User: The target is bacterial thiol peroxidase, with this sequence: MAQVTFKNNPVTLVGNEVKVGEKAPDFTVLANDLSPVTLKDSEGKVRLFSVVPSLDTGVCDAQTRRFNEEVVALGDGVAFYTISVDLPFAQKRWCAAAGLEGVHTVSDHKELSFGKAYGVYMEELRLLARSVFVIDKEGTVTYVEYVSEGTSHPDYDAAIEAVKALI

The starting binder is: DREEFERLFNTEFFQDVADEFFEDQGLDKDEYYDDFFEFMYDVYLEFIRLYGSDDFDDFVDYFRENEEDILEYFLFIIRQ

Expert: Every structure and binding outcome here is a prediction from modeled complexes, not a measurement.

User: In the first round, is the E46W variant a weaker or stronger partner for the target?

Expert: Much weaker, the prediction says. E46, in the binder's third helix, lies against the target's D86 and A90, despite sharing D86's negative charge. Tryptophan removes that repulsion, hydrogen-bonds to D86 and reaches L87, but the binder's D42 stops packing against the target's H109. The bulky ring may disturb the fit nearby.

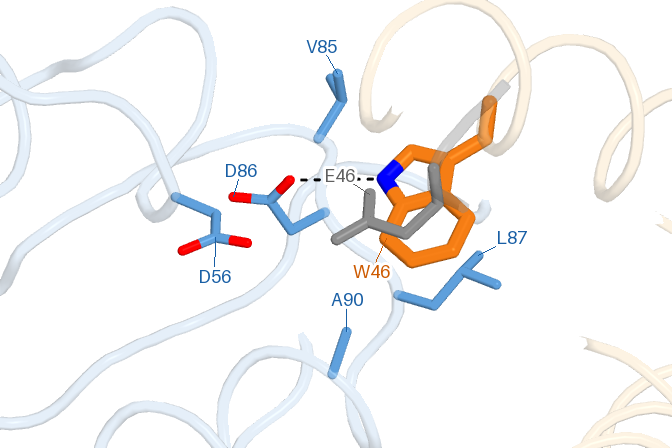
E46W near the target's D86, L87 and A90, with the old side chain gray, the new one orange and target residues blue. In every panel, a dashed line is a polar contact in that particular model; only those that persist from model to model count as bonds in the text.

User: What does Y73I+I77Y do to affinity?

Expert: It lowers predicted affinity. Y73, in the binder's fourth helix, nestles among the target's L30, L34, L87, P88 and H109, and hydrogen-bonds to H109. Isoleucine there reaches only F89. The new Y77 keeps its predecessor's contact with the target's K110, adds L30 and bonds to H109. Relocating the tyrosine apparently cannot replace the old packing, though the two changes are not separated.

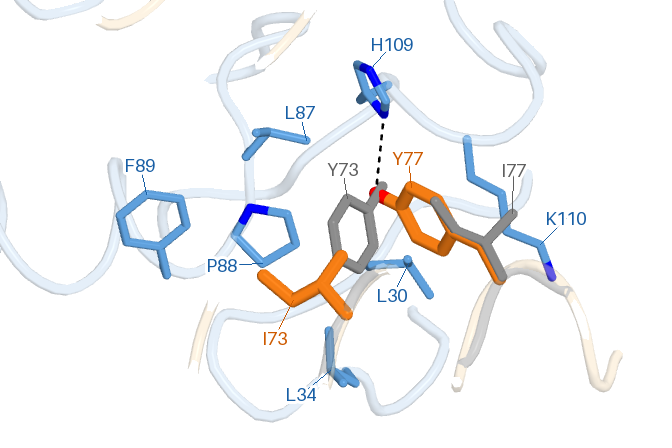
Y73I+I77Y with the target's L30, L34, L87, P88, F89, H109 and K110.

User: How does D42H+L50Y fare against the working design?

Expert: Far worse in the model. The binder's D42 hydrogen-bonds to the target's H109 and forms a salt bridge with R126, whereas histidine only grazes them. Further along the third helix, L50 rests on the target's D56; tyrosine adds contact with A90 and a hydrogen bond to D86. Losing the salt bridge is a plausible cost, but either change could be responsible.

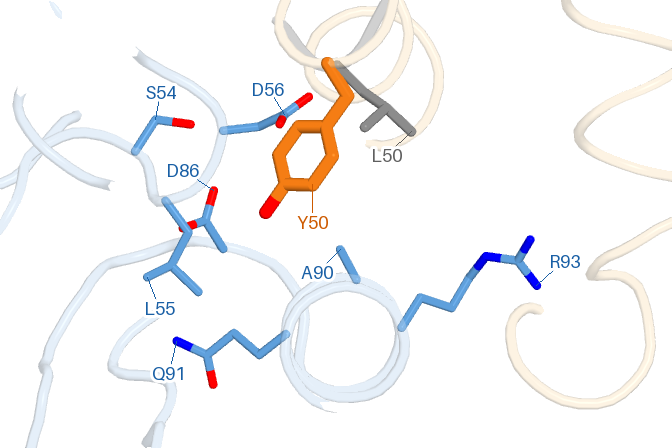
L50Y near the target's D56, D86 and A90.

User: Does F56E make a weaker or stronger partner?

Expert: Stronger, by prediction, so it enters the working design. Neither side chain at this fourth-helix position keeps steady contact with the target. Elsewhere, the binder's R49 gains a salt bridge with the target's D86, while the binder's V43 leaves L87. Any benefit seems indirect.

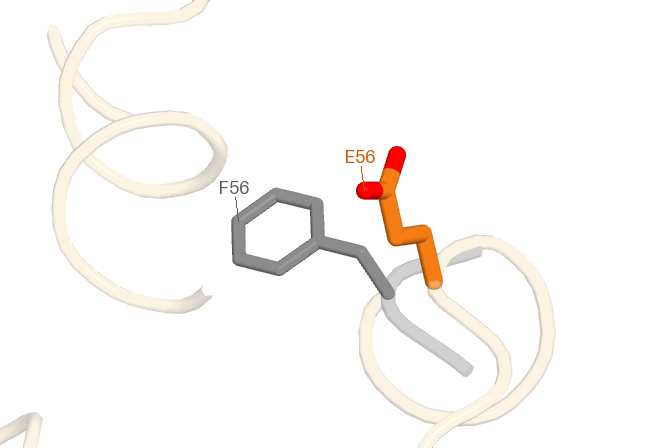
F56E, with no target residue close enough to draw.

User: What happens to affinity with R49K+Y73E?

Expert: Predicted affinity drops sharply, and the model finds no reliable binding arrangement. The binder's R49 pairs with the target's D86 and touches L127; lysine keeps the charge but offers fewer hydrogen-bonding options. Glutamate replaces Y73's ring with a charge in a largely hydrophobic site. That looks costly, although the lysine may contribute too.

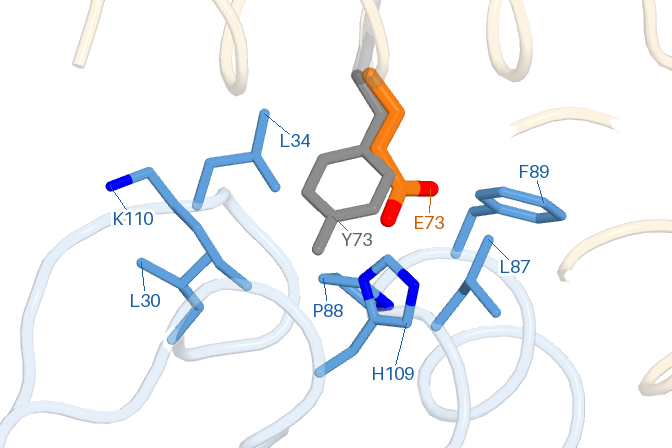
Y73E laid onto the earlier design's pose, near the target's L34, L87, P88 and H109.

User: How does F76I compare with the working design?

Expert: It is predicted to fare far worse, with no dependable placement on the target. F76, late in the binder's fourth helix, covers the target's L30, L34 and K110. Isoleucine is also hydrophobic, but it probably lacks the reach and flat face to span them.

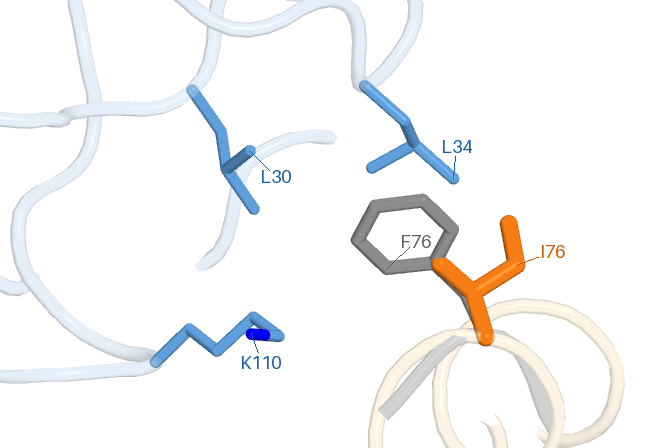
F76I laid onto the earlier design's pose, beside the target's L30, L34 and K110.

User: Is Y51E+Q80N a weaker or stronger partner?

Expert: The modeled binding is stronger, and both changes carry forward. Y51, in the binder's third helix, has no lasting target contact, but glutamate forms a salt bridge with the target's R93. The binder's E65 now pairs with R93 too, and its Y62 settles against F89. At the binder's tip, Q80 lies against the target's K110, which the shorter asparagine scarcely reaches. The new charge pairs are the likelier explanation, though neither change is tested alone.

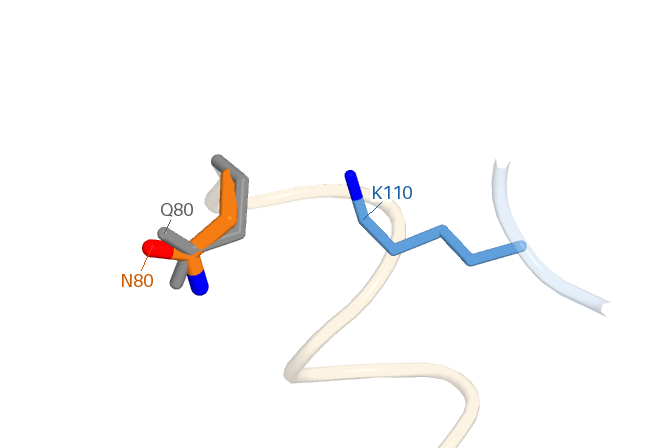
Q80N beside the target's K110.

User: What does F76Y do to affinity?

Expert: Nothing meaningful; predicted affinity holds steady, and F76 stays. Tyrosine preserves the packing against the target's L30, L34 and K110, and its hydroxyl bonds to the backbone of L34. The ring seems to be what matters, with the extra bond bringing no clear gain.

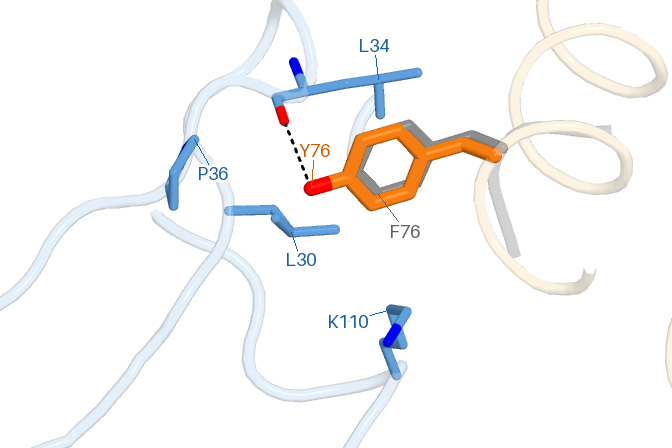
F76Y with the target's L30, L34, P36 and K110.

User: How does R49Q+E51D fare?

Expert: Worse than the working design, the model suggests. Glutamine at 49 still touches the target's L127 and hydrogen-bonds to S54, but gives up arginine's salt bridge with D86. Aspartate at 51, shorter than glutamate, no longer reaches the target's R93, and the binder's E65 loses its bridge there too. The lost charge pairs probably explain the decline, without showing which change matters more.

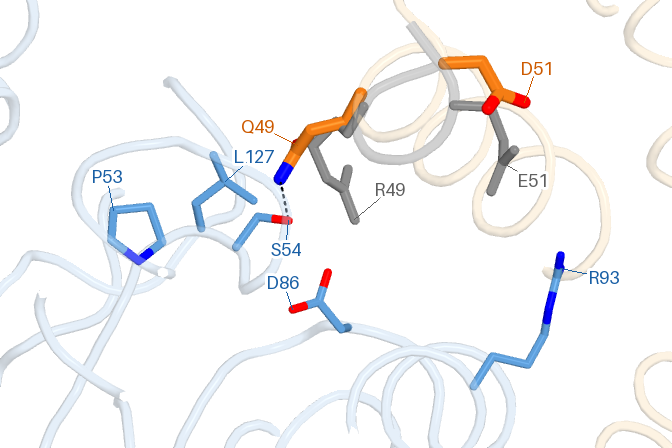
R49Q+E51D near the target's S54, D86, R93 and L127.

User: Is the I77L variant weaker or stronger?

Expert: Apparently neither, going by the prediction, so I77 remains. Both side chains rest against the target's K110, presumably along its hydrocarbon stem, and either shape seems adequate.

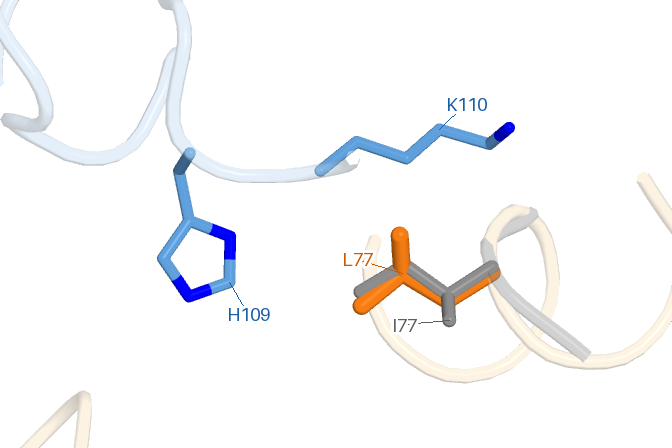
I77L beside the target's H109 and K110.

User: What effect does L50D have on affinity?

Expert: It raises predicted affinity and joins the working design. The binder's L50 contacts the target's L55 and D56. Aspartate lets go of L55, stays against D56 and forms a salt bridge with R93. Meanwhile, the binder's D69 pairs with the target's K92. These attractions appear to outweigh having the binder's D50 and E46 near the negative D56.

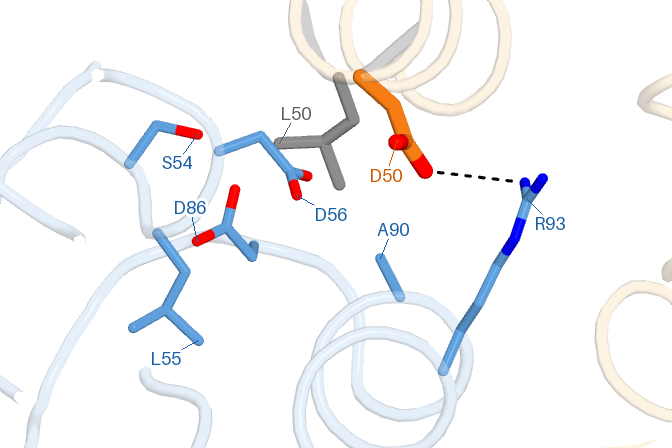
L50D near the target's L55, D56 and R93.

User: How does I70L compare?

Expert: It fares worse in the prediction. At this fourth-helix position, both isoleucine and leucine lie against the target's F89, so the contacts do not explain the drop. Their different branching may alter the fit.

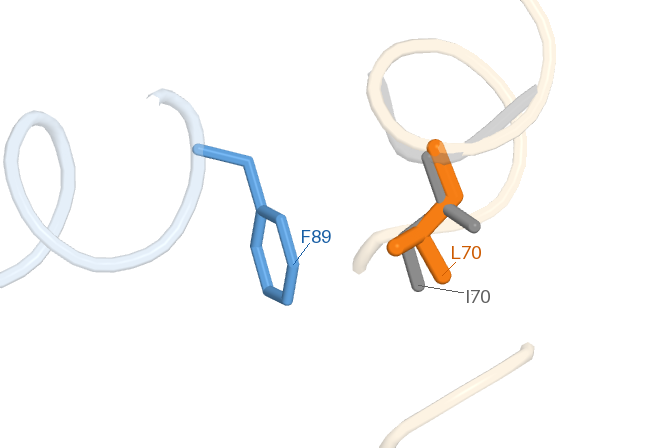
I70L against the target's F89.

User: Does E72Q give a weaker or stronger partner?

Expert: Neither, as modeled, and E72 is kept. This fourth-helix glutamate only brushes the target's L34, and glutamine makes no persistent contact. The charge seems to matter little at this edge of the interface.

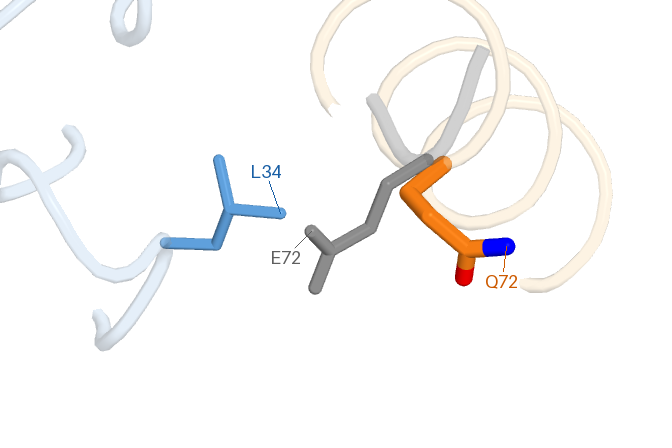
E72Q near the target's L34.

User: What does F76I do to affinity in the current working design?

Expert: It again cuts predicted affinity steeply, leaving no trustworthy pose. The salt bridges gained around the target's R93 evidently cannot make up for removing the ring from L30, L34 and K110.

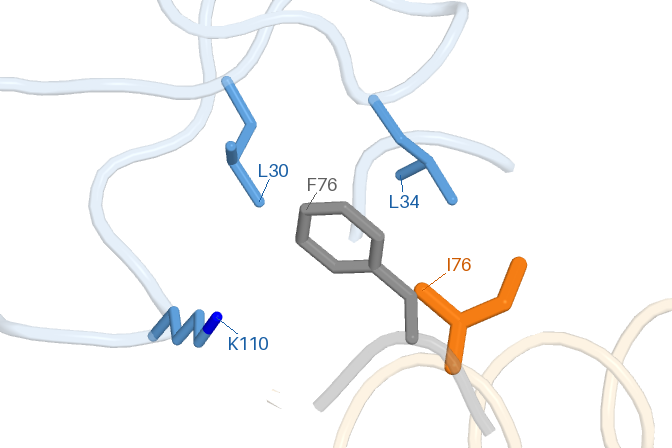
F76I laid out beside the target's L30, L34 and K110.

User: And how does F76L fare?

Expert: Far worse by prediction, also without a convincing pose. Leucine branches farther from the backbone than isoleucine, yet it too fails to stand in for F76 against the target's L30, L34 and K110. Since tyrosine is tolerated, the site appears to need an aromatic ring.

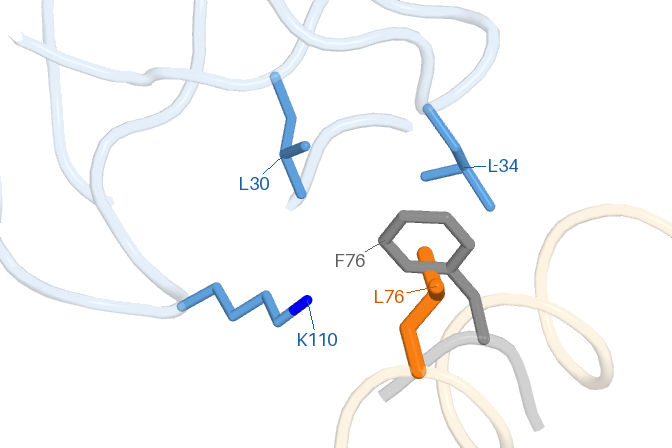
F76L beside the target's L30, L34 and K110.

User: Which design is best overall?

Expert: The one carrying L50D+Y51E+F56E+Q80N, which has a confidently modeled interface and is predicted to bind far better than the start.

Its sequence is: DREEFERLFNTEFFQDVADEFFEDQGLDKDEYYDDFFEFMYDVYLEFIRDEGSDDEDDFVDYFRENEEDILEYFLFIIRN

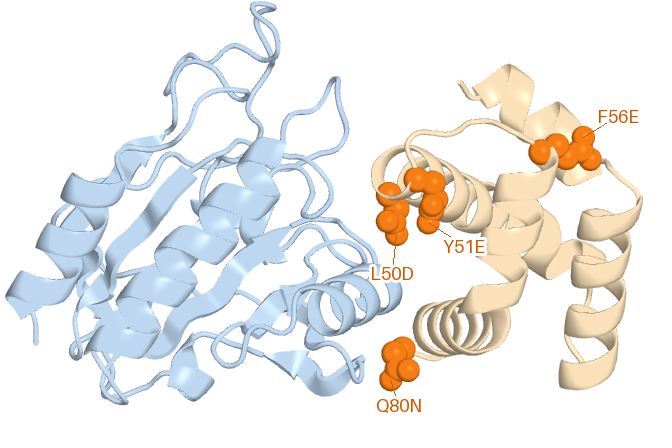
The final complex, with the target pale blue, the binder pale orange and side chains that differ from the start as orange spheres.

User: What does this target want from a binder?

Expert: The predictions favor aromatic and hydrophobic packing from the fourth helix, supported by well-placed charges. Binder position 76 needs phenylalanine or tyrosine over the target's L30, L34 and K110. Y73 appears central, fitting among the target's leucines and P88 while bonding to H109, though it is only changed alongside other residues. Against the target's F89, which the binder's Y62, N66 and D69 also touch, position 70 prefers isoleucine to leucine. Position 77 accepts either.

Among the charges, the models favor the binder's D50, E51 and E65 around the target's R93, and D69 opposite K92. They also support keeping the binder's D42 against the target's H109 and R126, and R49 against D86, although the evidence for 42, 49 and 51 comes from paired changes, and 65 and 69 are never varied. Away from the contact surface, glutamate is preferred to phenylalanine at binder position 56.

The predictions argue against isoleucine or leucine at 76, tryptophan at 46, and combinations that remove Y73 or break those salt bridges. An added hydrogen bond or a relieved repulsion is not, by itself, a reason to expect tighter binding.